How does a small helical protein hold on to a surface where oily side chains lie among charged ones? That is the problem posed by this site on an antitoxin from a Thermoprotei archaeon, whose helices present leucine and isoleucine alongside glutamate, arginine and lysine.

Target sequence: MVHRFKWIVVDPNVCRGKPVFRGTRVLVSDILEMLASGMSIENVLEEYSQLTREIILEALAAELLKRKHRVIPLPA

Starting binder, 91 residues: PSLEERIEEEISIRRAVRSIMRLLRMRRSGELSEEEAIDRIFRLFRSTMRRFGITALVKLVLRVARRIEPEDVDVAPNAVYKLLEAERAAQ

Predicted structure:
Amino acid sequence: MVHRFKWIVVDPNVCRGKPVFRGTRVLVSDILEMLASGMSIENVLEEYSQLTREIILEALAAELLKRKHRVIPLPA
Amino acid sequence: PSLEERIEEEISIRRAVRSIMRLLRMRRSGELSEEEAIDRIFRLFRSTMRRFGITALVKLVLRVARRIEPEDVDVAPNAVYKLLEAERAAQ
């Protein structure tokens, strides 16, 4: 299956390669944990008005993929 | 949501986690093909989202993500991608 993220960026130079939303330094994992903790999707959308079902599904895929790569910061 | 609805959702999520972890183990042991594991996990993700909404799917996926092994990344993310493609086709 060939695919790419439209809304998620994984870049070793940004947040140590952790998935972020495109154009931001906002961690995908932080948004997903807010949703899982019972924060209403309406409250999350006040901060991140572009969240759609499609974007959330991309974020979930990215969260699962990060187990494949662990970014280890270089010492210097 | 009522107390009953919250309990039903939690029970369903716990069962789905157990089922997904079993399917992943079966894939790693060779008892299931990669494609069959992806399809079965996709169906569990889809069922959870249809019955209890996207937030329940987020809870389910996060619990799976904390428990998967490195070699599961050829299976579990692709089940989500299959769901994403199904959502795009419905537009």

All structures here are models, and the effects on binding are estimates that no experiment has tested. Every mutation is in the binder, and each mutant is compared with the working design, the best one so far.

Problem: What does I68->V do in the loop after binder helix 3?

Solution: Predicted binding is about unchanged. Isoleucine rests against target R67, while the shorter valine only grazes R67 and L64, so this contact seems to contribute little.

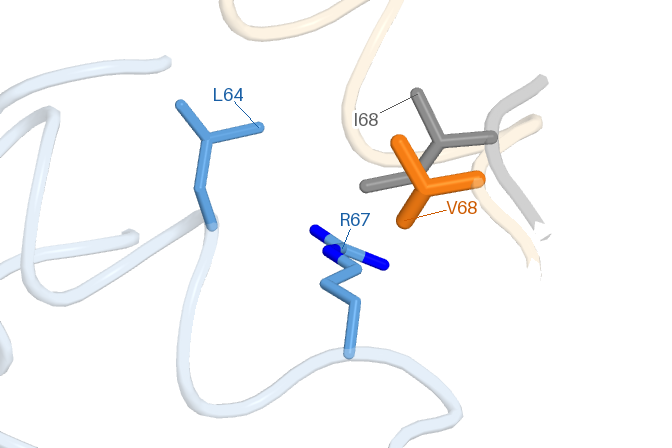
I68->V near target L64 and R67, with the old side chain gray, the new one orange and the target's residues blue. These views use one predicted model apiece and draw its polar contacts as dashes; the text goes by what most predictions agree on, which may be fewer bonds.

Problem: And N78->R, in helix 4?

Solution: The mutant ranks about level. Both side chains touch target M1, and the added charge gains no partner.

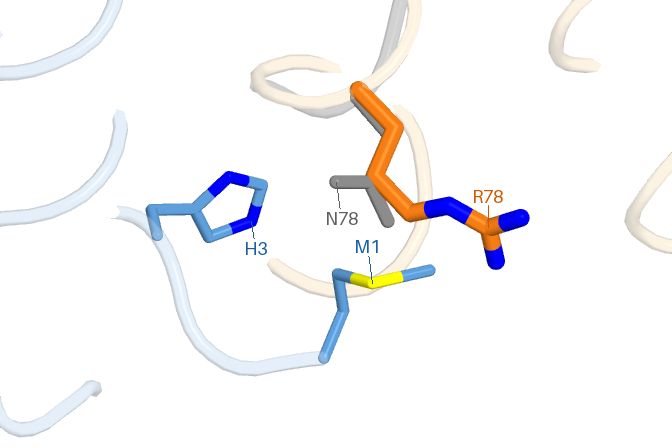
N78->R beside target M1 and H3.

Problem: What follows from K59->T/Y81->L/L83->A/L84->F?

Solution: Predicted binding is far weaker. The original residues meet target A36, the N-terminal segment, E54, L57 and A61. The mutant cannot be placed reliably, and no single mutation can be blamed.

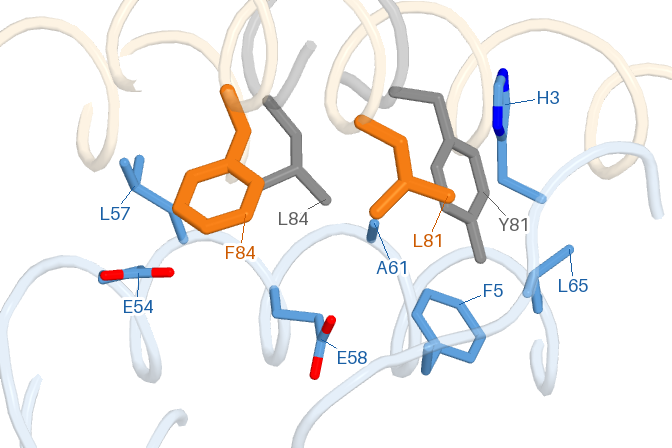
Y81->L and L84->F among target H3, F5, E54, L57 and A61.

Problem: How does V61->P fare in helix 3?

Solution: The calculation has no real preference. Proline often disturbs a helix, but here it keeps valine's contacts with target L60 and L64, perhaps because it too is compact and nonpolar.

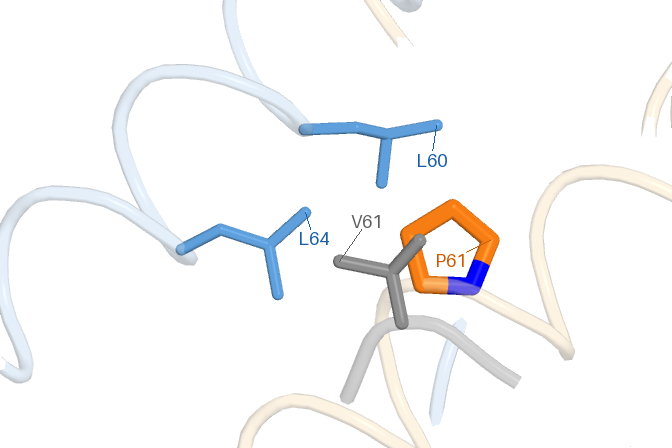
V61->P against target L60 and L64.

Problem: What about V58->Y, in the same helix?

Solution: It is strongly disfavored by the calculation. Valine nestles among target L32, L35 and L60, whereas the tyrosine mutant has no dependable placement. A large ring probably overfills the space.

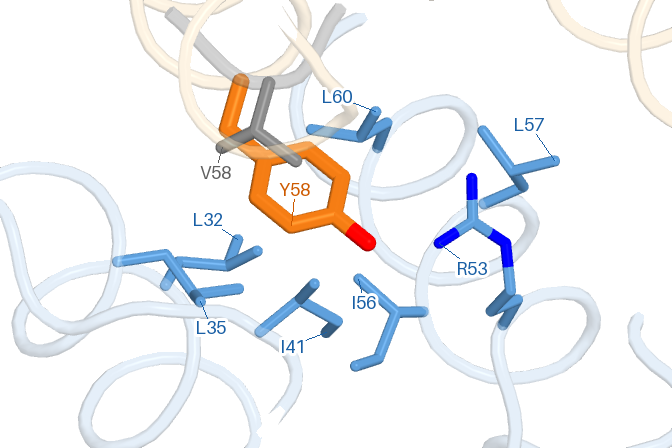
V58->Y amid target L32, L35, I56 and L60.

Problem: Next door, what does L57->N do?

Solution: It is predicted to weaken binding greatly. The binder's leucine lies against target L60, and with asparagine the model finds no convincing complex. A polar amide is likely a poor partner for that hydrocarbon surface.

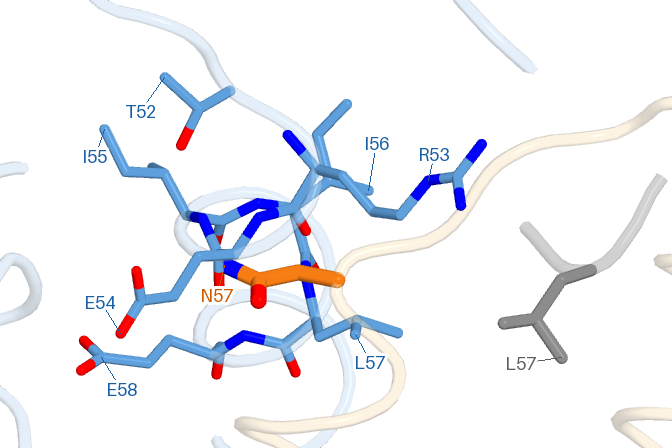
L57->N, overlaid on the earlier design's pose, with target R53, I56 and L57.

Problem: How does V61->F compare?

Solution: It ranks lower. Phenylalanine still meets target L60 and L64, but binder L62, V73 and A76 lose contacts with target E63, R67 and L64, despite gains elsewhere. Since proline is tolerated, bulk is the likely trouble.

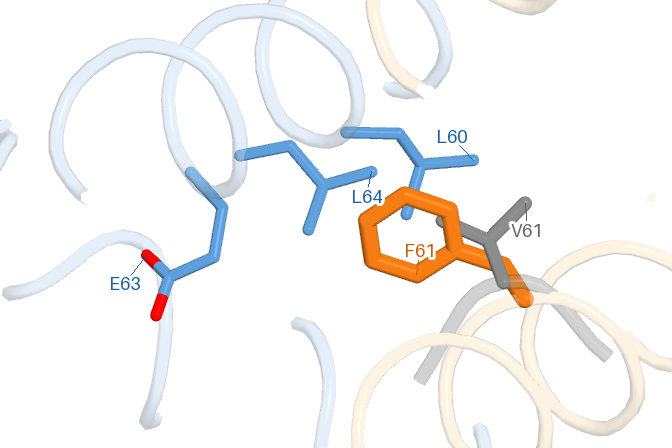
V61->F beside target L60, E63 and L64.

Problem: What happens with V58->F?

Solution: Predicted binding is much weaker. The ring reaches target I41, I56 and L57 but leaves L32, while binder L57 and K59 come away from target L60 and A36. Both aromatics fare badly here, which points to size more than to tyrosine's hydroxyl.

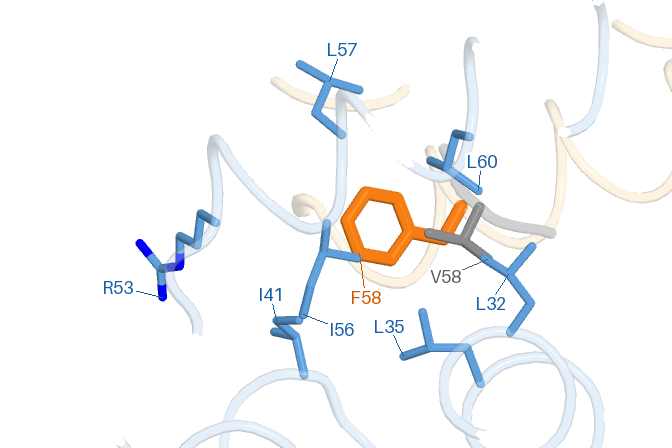
V58->F amid target L32, L35, I41, I56 and L60.

Problem: What of I54->P/V61->Q, both in helix 3?

Solution: The pair ranks far lower. The old side chains cover target I56, L57, L60 and L64, and the mutant's position is uncertain. Proline may distort the helix, or glutamine may bury a polar group; this mutant cannot tell us which.

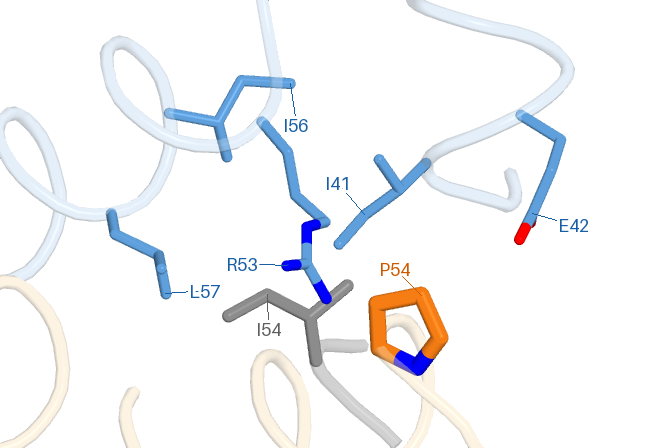
I54->P near target I41, R53, I56 and L57.

Problem: Where does K59->E/A76->I/Y81->L/K82->V lead?

Solution: It is disfavored by the calculation. The binder shifts: E59 loses target A36, and L81 keeps target H3 and A61 but not M1 or F5. Binder I76 still meets target L64, and V82 only brushes target M1. The cost cannot be assigned to one mutation.

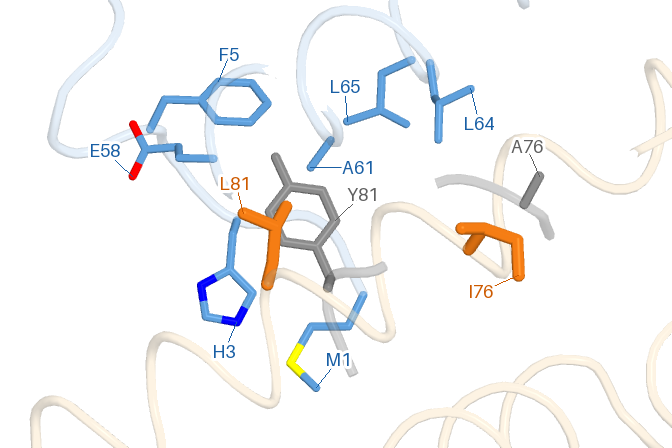
Y81->L and A76->I with target M1, H3, F5, A61 and L64.

Problem: What does swapping isomers, I54->L, do?

Solution: Predicted binding is stronger, and this becomes the working design. Leucine keeps target I56 and gives up target L57, so the contacts do not explain the gain. Its greater preference for helices may contribute.

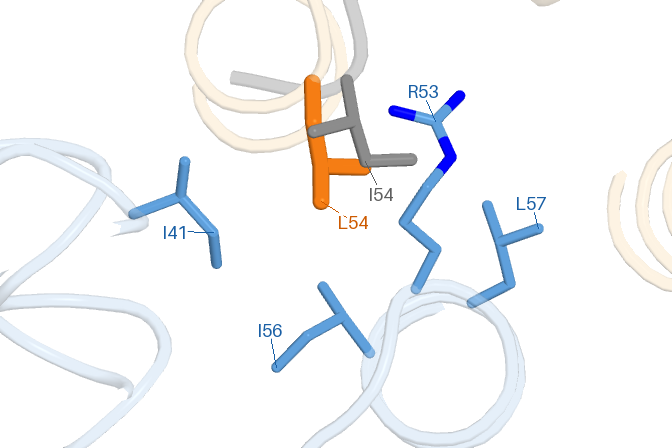
I54->L near target I41, I56 and L57.

Problem: And L57->V?

Solution: It ranks higher and is carried forward. Valine only skims target L60, but binder L54 now reaches target I41 and L57. The smaller, still nonpolar residue may let its neighbor settle in, although binder R66 loses a salt bridge to target E33.

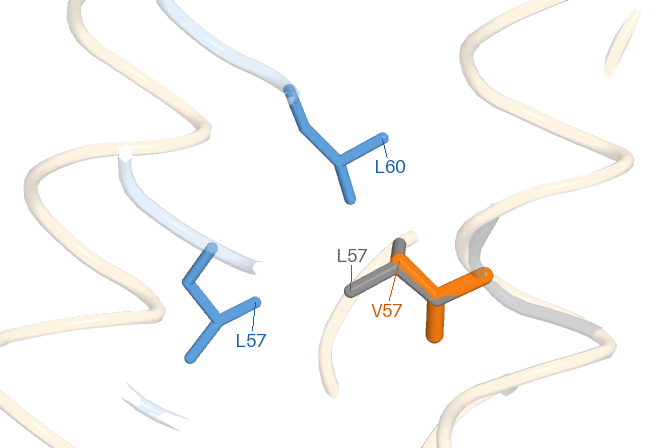
L57->V facing target L57 and L60.

Problem: What is the effect of I68->L/E87->I?

Solution: The pair is predicted to weaken binding. Binder L68 adds target R67 to its contact with L64, while I87 cannot make glutamate's salt bridge to target R53. That loss is a plausible cause, but it is not isolated.

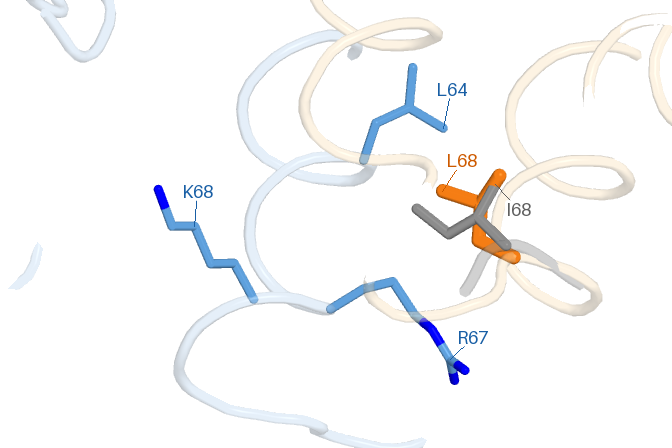
I68->L beside target L64, R67 and K68.

Problem: How does Y81->F/L84->M fare in helix 4?

Solution: The calculation favors it, and both mutations join the working design. Tyrosine at this stage touches target H3 and A61; phenylalanine also reaches M1 and F5. Methionine keeps target L57 and E58 but leaves E54. A ring without a hydroxyl may sit better here, though either mutation could be responsible.

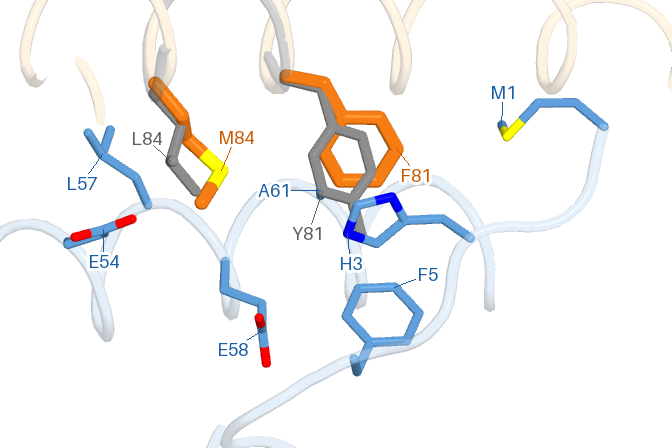
Y81->F and L84->M among target M1, H3, F5, L57, E58 and A61.

Problem: What does T55->N/A65->V do in helix 3?

Solution: Predicted binding hardly moves, so neither is kept. Threonine simply touches target L35, while asparagine also hydrogen bonds to the backbone of target L35 and M39. Binder V65 adds target L64, but binder L62 loses target E63. New hydrogen bonds need not pay, since the partners must first shed water.

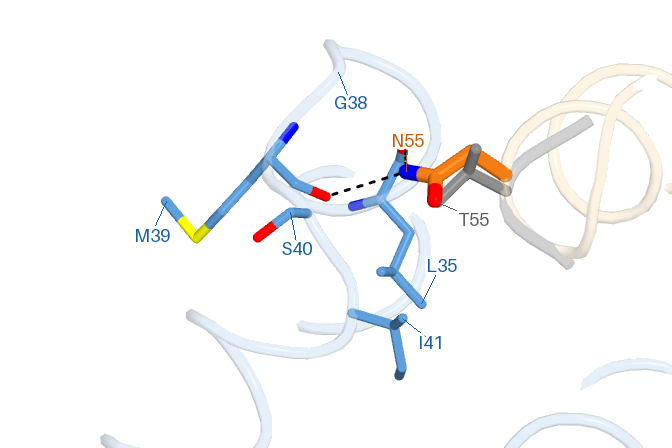
T55->N beside target L35, G38 and M39.

Problem: What about S47->G/V57->L?

Solution: This mutant ranks lower. Leucine regains fuller contact with target L60, while binder L54 loses target L57. Position 47 makes no lasting target contact either way, though glycine could loosen helix 2.

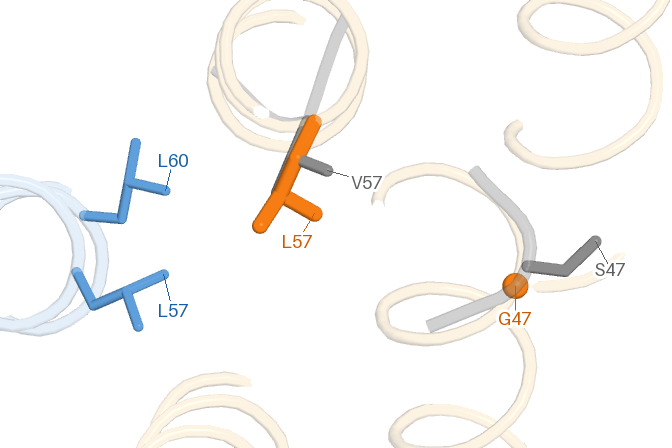
S47->G and V57->L, with target L57 and L60.

Problem: How does T55->N/V57->L/E69->R/P77->V turn out?

Solution: It is predicted to strengthen binding, and all four mutations are carried forward. Binder N55 again bonds to the backbone of target L35 and M39, and binder L57 leans on target L60. Valine at 77 adds target M1 to proline's contacts with L64 and L65, and binder D74 gains a salt bridge to target K68. Binder R69 has no stable partner on the target. No mutation earns the credit alone, and the choice of leucine or valine at 57 seems to depend on context.

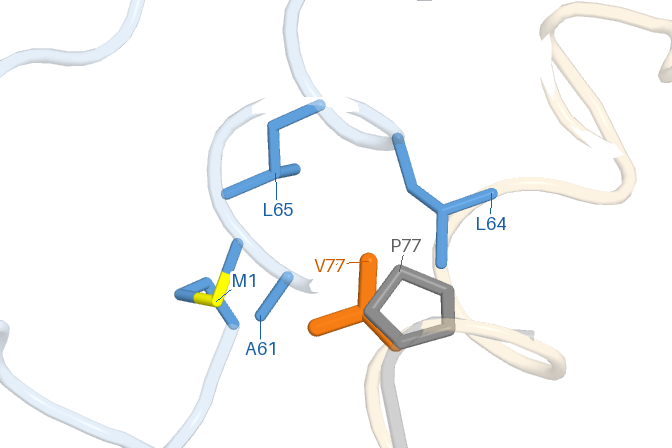
P77->V among target M1, A61, L64 and L65.

Problem: What does E87->W do in helix 4?

Solution: It ranks about the same. Glutamate by now only grazes target L57, whereas tryptophan spreads over target R53, E54 and L57. Binder F81 loses target M1, which may offset the added contact.

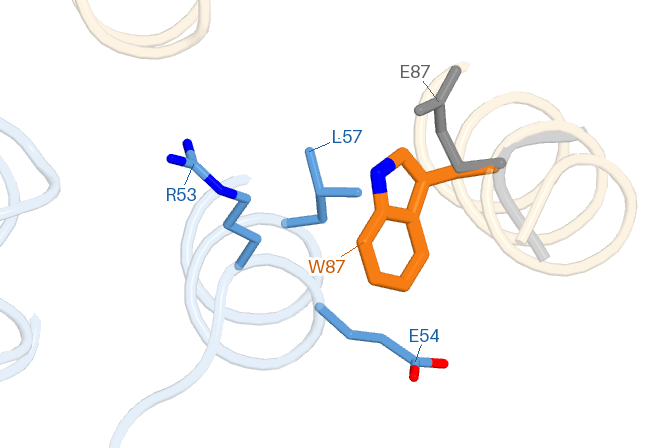
E87->W against target R53, E54 and L57.

Problem: And P70->Q, at the start of helix 4?

Solution: Predicted binding is essentially unaltered. Proline rests on target K68, and glutamine lightly touches R67 and K68, suggesting a tolerant edge of the site.

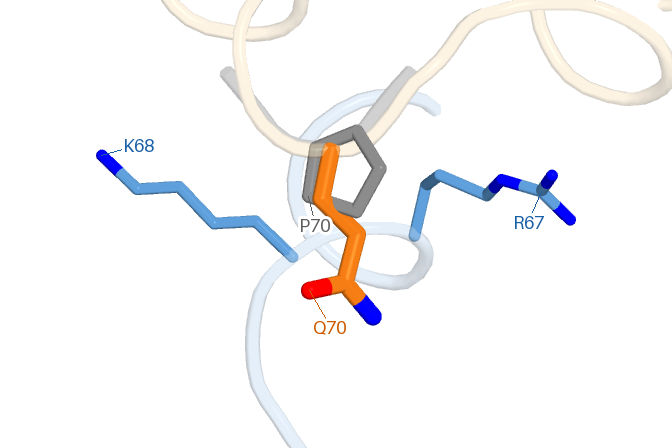
P70->Q near target R67 and K68.

The best design overall carries I54->L/T55->N/E69->R/P77->V/Y81->F/L84->M, with position 57 back at leucine. Its interface is modeled with confidence, and its predicted binding is far stronger than that of the starting binder.

Final sequence: PSLEERIEEEISIRRAVRSIMRLLRMRRSGELSEEEAIDRIFRLFRSTMRRFGLNALVKLVLRVARRIRPEDVDVAVNAVFKLMEAERAAQ

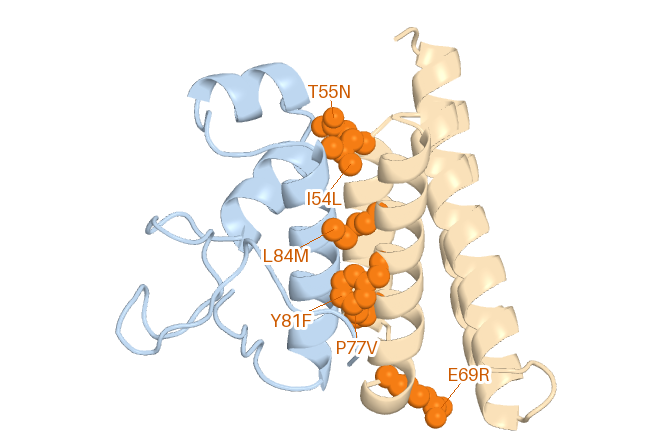
The final complex, with the target pale blue, the binder pale orange and side chains that differ from the start as orange spheres.

What, then, does this target want? The predictions favor aliphatic side chains along binder helix 3: leucine at 54 against target I41 and I56, leucine or valine at 57 against target L60, valine at 58 among target L32, L35 and L60, and a compact residue at 61 against target L60 and L64. On helix 4, the favored combination has V77 against target L64 and L65, F81 against target M1, H3, F5 and A61, and M84 against target L57 and E58, though these were introduced only in groups.

Polar contacts border this core. Binder N55 bonds to the target backbone, and binder D74 and R88 pair with target K68 and E54, but their separate value is untested. Binder positions 68, 70, 78 and 87 each tolerate the single substitution tried. The predictions argue against aromatic rings at 58 or 61 and asparagine at 57: in the core, they favor a close nonpolar fit over added bulk.